Target, a bacterial polymerase beta nucleotidyltransferase domain-containing protein: MSVAEFKHIAVHTTSGELAMPEVVEQLKEKLSEYPNIMFALLFGSHAKACQRASSDLDIALFFKQPLFGLDLLYLINELSDYTKKEVDLVVLNSASAFLRHQVMKHSVRLLVRDMIIYRKFREQTITDYNTYKFVSGMDRYDRPTFS

Starting design, a 94-residue minibinder: PSEKNKELIARAEELLEIMKKASTKEELEEVFAEFEEIVNEVEAPAIAEEYLSQLAEAMEYAADPDLSDEDVRQQLGKQIILLMALISDLEEAN

Backbone model:
């Protein structure tokens, strides 16, 4: 396969996340240094509600003890410096059912420190999303339409 | 890498090229089946379990009959990343 043919094929793949197997390994190594992170996911940009247009890497984290404020910013900066990429973080502990589902749908696992915690979170996310769809659909169906 | 792993890497590289050209839900389903076949032949249980688990989760989401064309493209992108990671793991395994 020529370099030109390879570049053509690469244009047909999902952008951003695909070019980075080395970055994935860097993230796995660095995130493993944080025992407070119970699992970490790398996710795509298709979930517009959670997307930050300027970030190169979107990482979702589930913490044993959630980080807030400056501690979260410190972690963002440390990961960005380590990867030489612009990093944005989503804290799954407090994320909405919709956001959690969008993240889980297309994510790649970077780190799972406790598979039981991860599987429970995944099961709860599916359950919460099904409830969200049901309630949201019933709300729209029950609301009057005006002409 | 072992001779078995060299065989699996070659198959995975072929599948990677198929993934890059794929665009339909039917093609995504074929990708899942081929990827699963490769992973089922991986001799290292920890590696096999990880990728089978992620494939099962992906297949569950992709079973939605209302999967959009964009959802299919995003899932194919995820599968490409996973397959490249598998190749790396097989190259490093002894």

The site on the target comprised helical residues M20, P21, V24, E25, H101, M104, K105, H106, Y118, R122, I126 and K133, strand residues F43, V108 and R109, and loop residues G44, A47 and S107. All structures and outcomes below were predicted by computation, and none was measured in an experiment. Each trial applied its mutations to the incumbent, the best design up to that point, and was compared with it.

In trial 1, A85->L and E92->K, both in binder helix 4, gave a far higher predicted affinity. The starting design could not be placed reliably on the target, but in the variant L85 rested against target P21 and V24, and K92 formed a salt bridge with target E25. Leucine plausibly covered a nonpolar patch that alanine was too short to fill, while lysine complemented a charge that glutamate would repel. Their contributions were not separated, and both were carried forward.

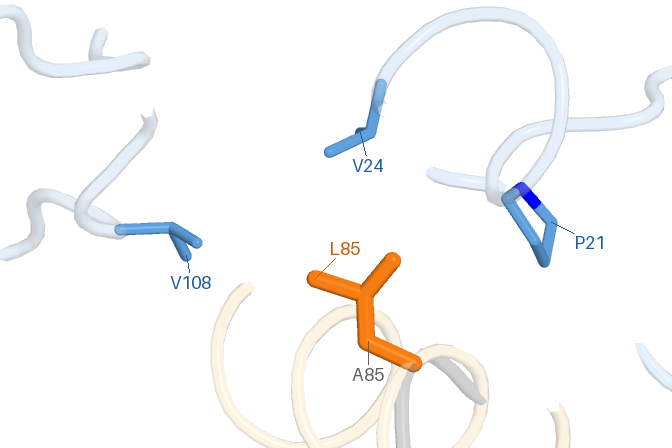
A85->L near target P21, V24 and V108, with the old binder laid onto the new pose (old side chain gray, new one orange, target residues blue). The close-ups each come from a single predicted structure, whose polar contacts are dashed; a bond that most other predictions lack is treated as absent in the text.

Trial 2 introduced L67->F in the binder loop between helices 3 and 4, and the design ranked higher. Leucine had made no persistent contact, whereas phenylalanine lay against target K105 and H106. The pose shifted, bringing binder D71 against the same residues and binder D66 into a salt bridge with target K133. The broad ring probably offered a better surface to the lysine chain and histidine ring. This variant became the incumbent.

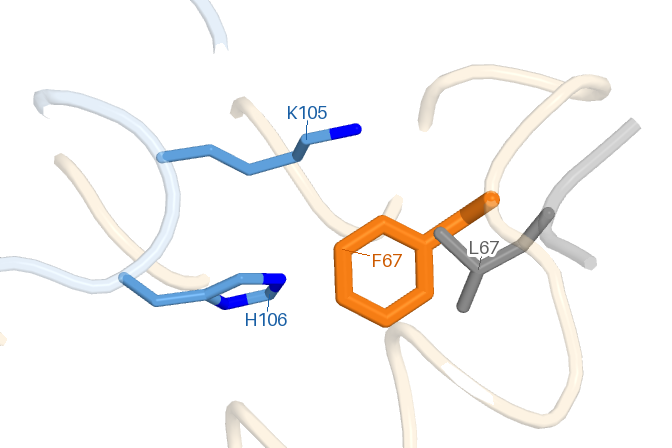
L67->F with target K105 and H106.

Trial 3 combined I80->V and L85->H in helix 4, and predicted affinity was far lower. Position 80 had no stable contact with the target before or after. H85 still touched target V24, but left target P21, lay against target K28 and hydrogen-bonded to it and to target E25. New contacts with target S2, V3 and K7 elsewhere did not compensate. A polar ring on a nonpolar patch was the likelier cause, although an effect of V80 within the binder could not be excluded. Neither mutation was kept.

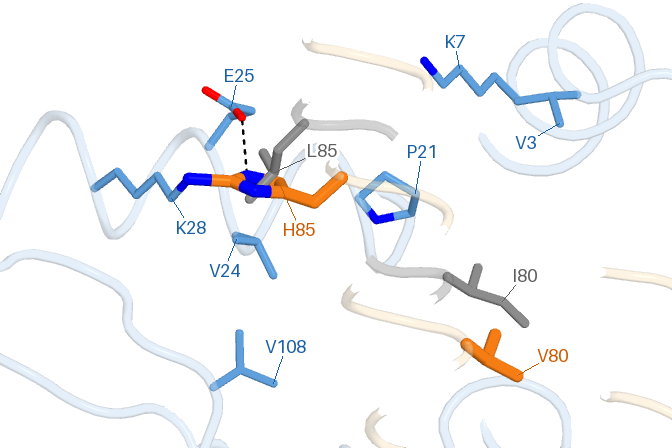
L85->H and I80->V, shown with target residues including P21, V24, E25 and K28.

With K78->A in helix 4, trial 4 ranked about level with the incumbent, which was retained. Lysine had stretched along target H106, S107 and V108; alanine instead touched target H46 in a shifted pose. Binder Q75 moved its hydrogen bond from target H106 to the backbone of target K105, and binder F67 lost contact with that lysine. The long side chain at position 78 thus appeared dispensable.

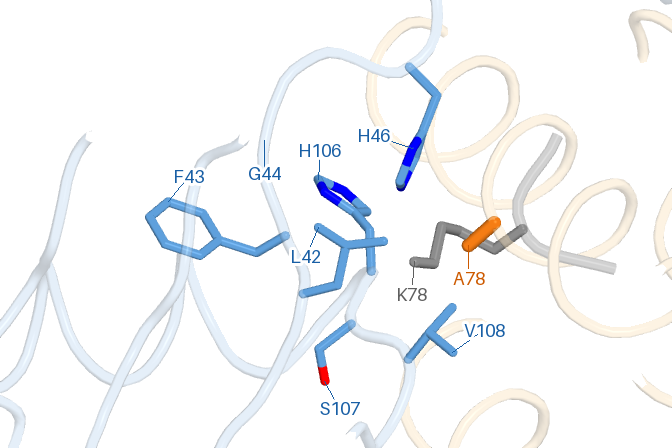
K78->A with the target surface around H46, H106, S107 and V108.

Trial 5 placed S53->D in helix 3 and left predicted affinity essentially unchanged. The serine's hydrogen bond to target R109 gave way to salt bridges with target R109 and R119. As the pose adjusted, binder L82 reached target V108, but binder E50 lost its salt bridge to target R109. The new carboxylate may largely have taken over the role of an existing one, and it was not adopted.

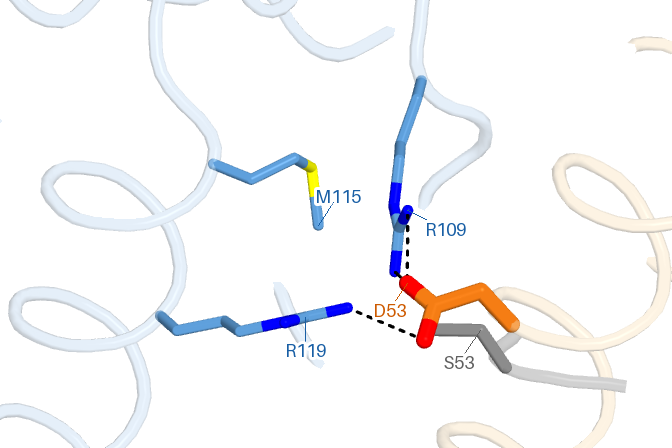
S53->D beside target R109, M115 and R119.

In trial 6, E29->L in helix 2 and E70->D in helix 4 made no appreciable difference to the ranking. Neither position engaged the target consistently in either form, which fitted the neutral result. A change in pose brought binder L82 onto target V108 without evident benefit, and the incumbent stood.

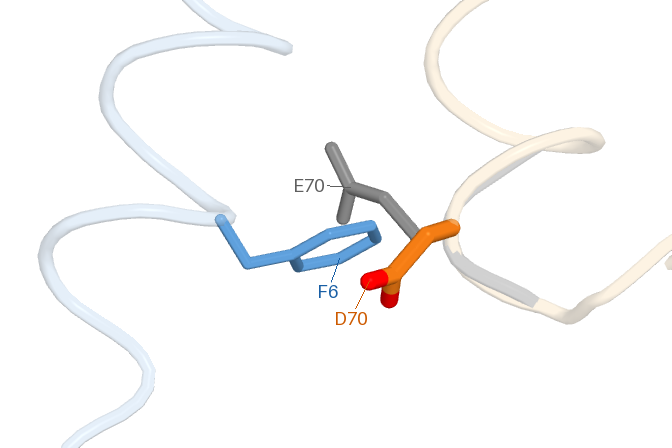
E70->D and target F6, with the old binder laid onto the new pose.

Trial 7 paired S53->Y in helix 3 with Q74->Y in helix 4 and ranked lower. Y53 exchanged the serine's hydrogen bond for packing against target R109, M115 and Y118, while Y74 kept target H106 and added target H46. Binder Y61 and L82 also gained contacts in the altered pose, but binder E57 lost its salt bridge to target R109. The added bulk may have displaced a charge pair worth more than the new packing. Neither tyrosine was tested alone, and both were dropped.

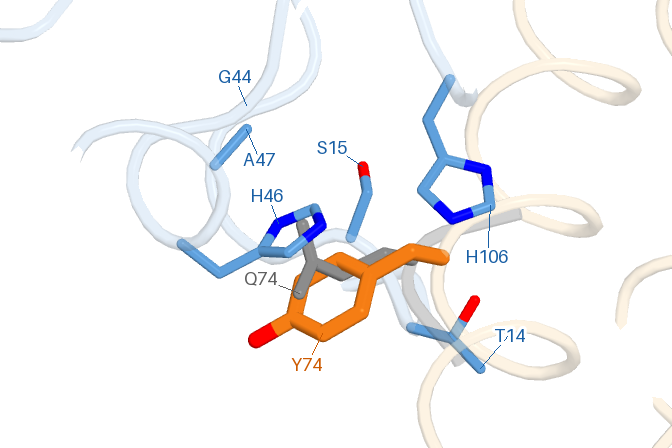
Q74->Y among target residues including G44, H46, A47 and H106.

Predicted affinity was far lower in trial 8, which made the single mutation E57->K in helix 3. In the incumbent, E57 formed salt bridges with target R109 and R122, hydrogen-bonded to target Y118, and packed against target Y118 and R122. With lysine there, no reliable binding mode emerged. The reversal presumably replaced attraction with repulsion between the arginines, and glutamate was retained.

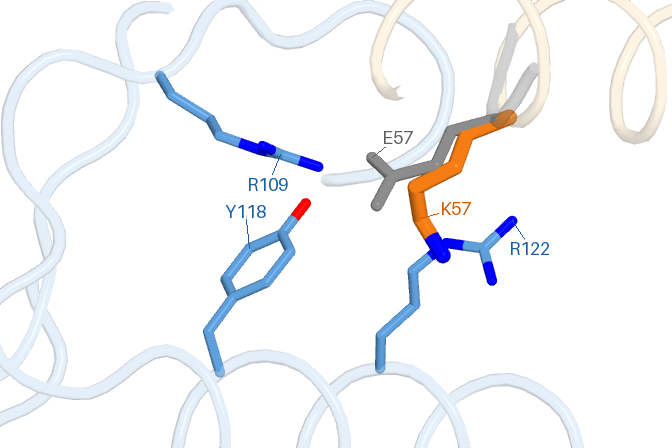
E57->K with target R109, Y118 and R122, the variant being laid onto the earlier design's pose.

Trial 9, E70->K in helix 4, ranked far lower and was discarded. E70 had no lasting contact with the target, yet the variant could no longer be positioned with confidence, so direct contacts did not explain the result. Because aspartate had been tolerated here in trial 6, one possibility was that negative charge helped at longer range, across from a largely basic surface.

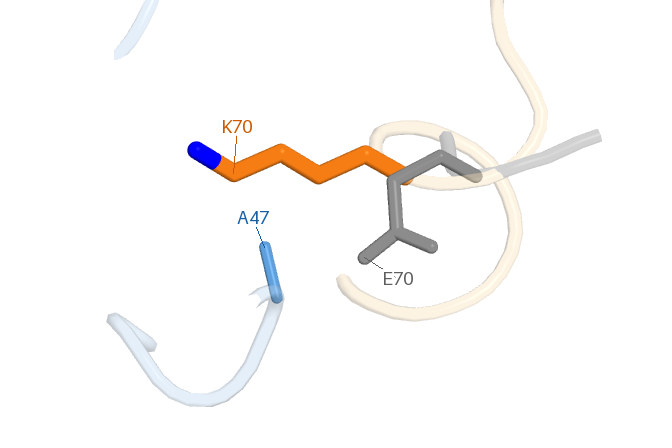
E70->K and target A47, with the variant superimposed on the earlier design's pose.

Trial 10 made E70->D together with Q74->M, both in helix 4, and predicted affinity stayed about the same. D70 again formed no stable contact. M74 lay against target H106, as glutamine had, and also reached target H46, while a shift in pose let binder Y61 pack against and hydrogen-bond to target R122. These additions brought no clear advantage, and the incumbent remained.

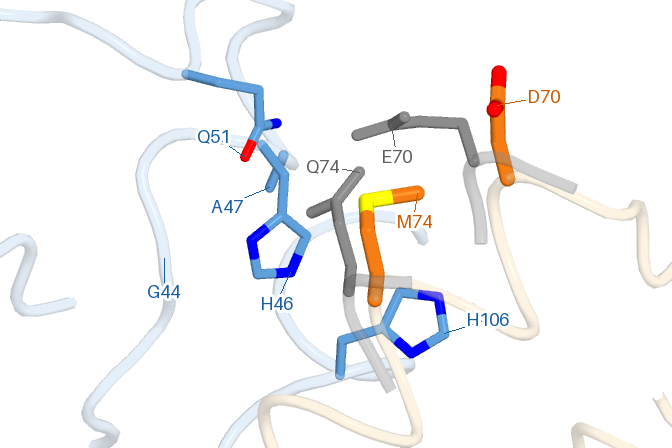
Q74->M and E70->D with target G44, H46, A47, Q51 and H106.

In trial 11, the helix 4 mutations Q75->H and G77->M produced a design that ranked far lower. Q75 had hydrogen-bonded to target H106, G77 had made no regular contact, and the variant had no dependable pose. Histidine may have failed to replace the glutamine's hydrogen bond, or methionine may have crowded a space that suited glycine. The trial could not distinguish these explanations, and neither mutation went forward.

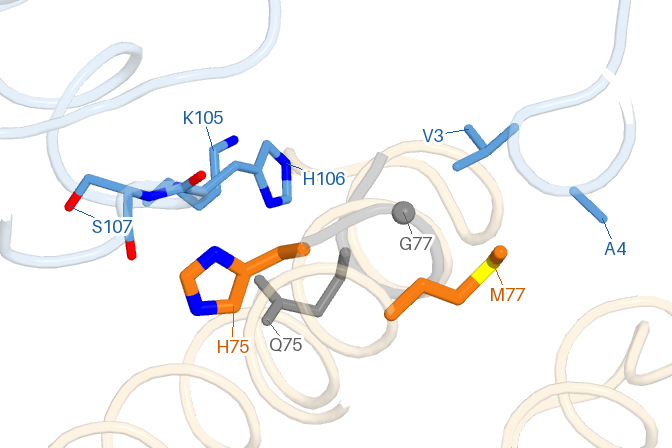
Q75->H and G77->M laid onto the earlier design's pose, with target V3, A4, K105, H106 and S107.

Trial 12 combined F67->I in the loop with L85->M in helix 4, and predicted affinity was lower. I67 did not maintain the ring's contacts with target K105 and H106; M85 kept target V24 but exchanged target P21 for V108. The pose moved, breaking the salt bridges from binder E57 to target R109 and from binder D66 to target K133, and lifting binder D71 off target K105. This partly undid trial 2, suggesting that an aliphatic residue served the loop less well than a ring, although M85 may also have contributed. F67 and L85 were retained.

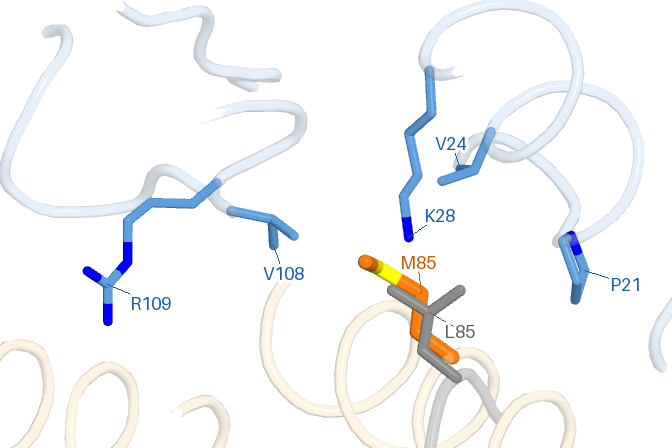
L85->M with target P21, V24, K28, V108 and R109.

The loop mutation F67->Y, in trial 13, ranked about the same as the incumbent and did not replace it. Tyrosine stayed against target H106 and hydrogen-bonded to the backbone of target K105, in place of packing on that residue. Nearby, binder Q75 switched from target H106 to the same backbone, and binder Q74 and K78 gained contacts with target S45 and G44, respectively. An aromatic ring seemed to be the useful feature, with or without a hydroxyl.

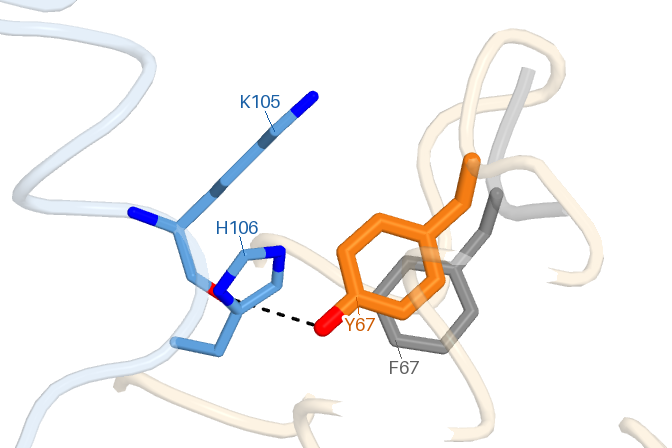
F67->Y beside target K105 and H106.

In trial 14, E60->Q in helix 3 and S88->G in helix 4 had little effect on predicted affinity. The salt bridge from position 60 to target R122 became a hydrogen bond, and glycine gave up the serine's contact with target P21. Binder D66 also parted from target K133 as the pose changed. These interactions therefore appeared secondary, but the variant offered no gain and was set aside.

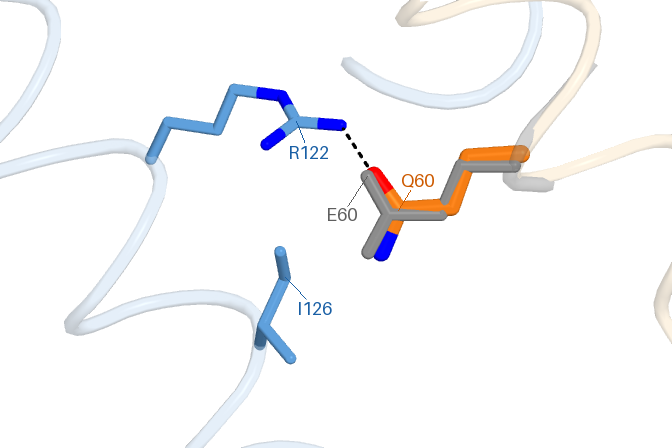
E60->Q with target R122 and I126.

Trial 15, with E57->D in helix 3 and Q74->K in helix 4, ranked on a par with the incumbent, which stayed in place. D57 lost contact with target Y118 but preserved the salt bridges to target R109 and R122 and added another to target R119. K74 touched target H106 as glutamine had, and binder E50 separated from target R109 in the adjusted pose. Set against trial 8, this suggested that negative charge mattered more than side-chain length at position 57.

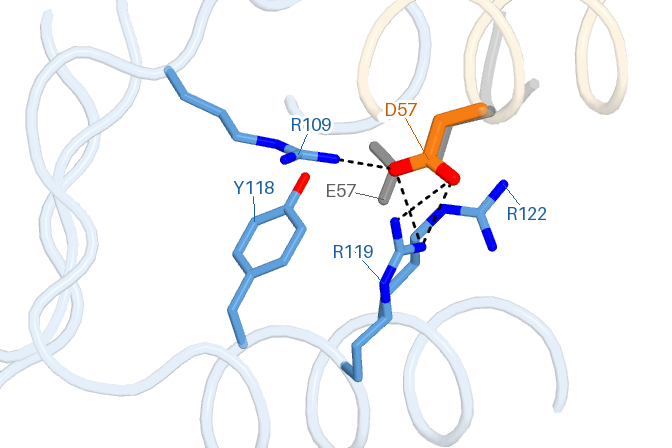
E57->D among target R109, Y118, R119 and R122.

Trial 16 introduced S53->Y and Y61->K, both in helix 3, and gave a far lower predicted affinity. Y53 again traded a hydrogen bond for packing against target R109, M115 and Y118. Y61 had covered target M104 and K105, whereas K61 touched only the latter, setting like charges together. The binder shifted and lost its E57 salt bridge to target R109, as in trial 7, along with the contacts of its D66 and F67 to target K133 and K105, respectively. Either mutation could have contributed, and both were rejected.

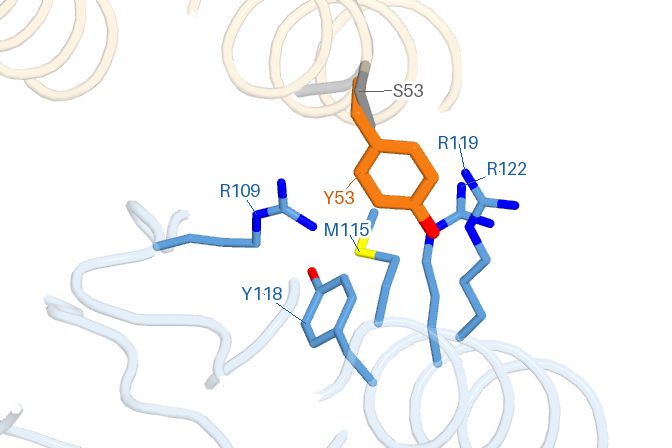
S53->Y with target R109, M115, Y118, R119 and R122.

In trial 17, Y61->Q alone in helix 3 ranked far lower and was not kept. Like lysine, glutamine stayed in contact with target K105 but not target M104. The pose changed, at the cost of the salt bridge from binder E50 to target R109 and the hydrogen bond from binder Q75 to target H106. Since a neutral replacement also fared badly, the likely common factor was loss of the ring's nonpolar packing against the methionine.

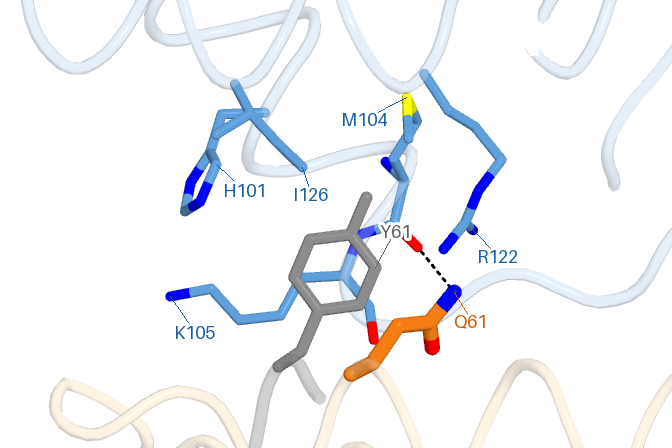
Y61->Q with target H101, M104, K105, R122 and I126.

The best design overall was that of trial 2, which carried A85->L, E92->K and L67->F, had a confidently predicted interface and ranked far higher than the start. Its sequence was: PSEKNKELIARAEELLEIMKKASTKEELEEVFAEFEEIVNEVEAPAIAEEYLSQLAEAMEYAADPDFSDEDVRQQLGKQIILLMLLISDLEKAN

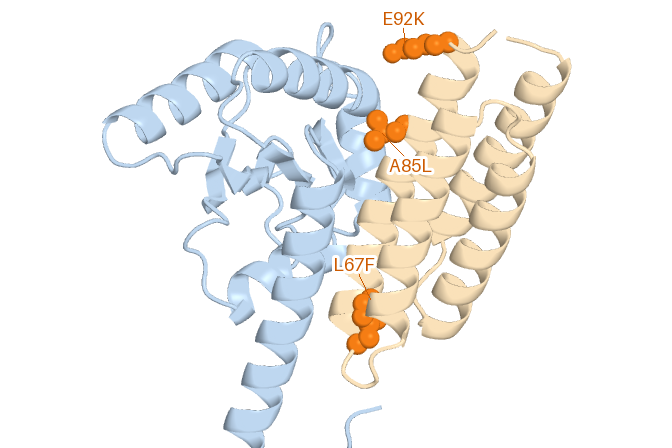
The whole final complex, with the target pale blue, the binder pale orange and the side chains that differ from the start as orange spheres.

Taken together, the predictions favored a binder that met this target with helix 3, helix 4 and the loop between them. On helix 3, they favored an acid at position 57, either glutamate or aspartate, facing target R109 and R122, and tyrosine at position 61 over target M104 and K105. In the loop, position 67 did best with phenylalanine or tyrosine against target K105 and H106, supported by polar contacts from binder D71 and Q75. On helix 4, the preferred combination was leucine at 85 on target P21 and V24 with lysine at 92 opposite target E25. Binder positions 60, 78 and 88 accepted the substitutions tried, position 74 accepted methionine or lysine, and position 53 accepted aspartate.

The predictions disfavored lysine in place of the acid at binder position 57 or 70, even though the latter made no stable contact, and a flexible polar residue at 61. On evidence from paired mutations, they also argued against tyrosine at 53, isoleucine at 67, histidine or methionine at 85, and histidine at 75 combined with methionine at 77. Extra contacts did not by themselves raise predicted affinity, which was highest when acids faced the target's arginines, aromatic rings lay along its M104 to H106 segment, and leucine covered its nonpolar patch at P21 and V24.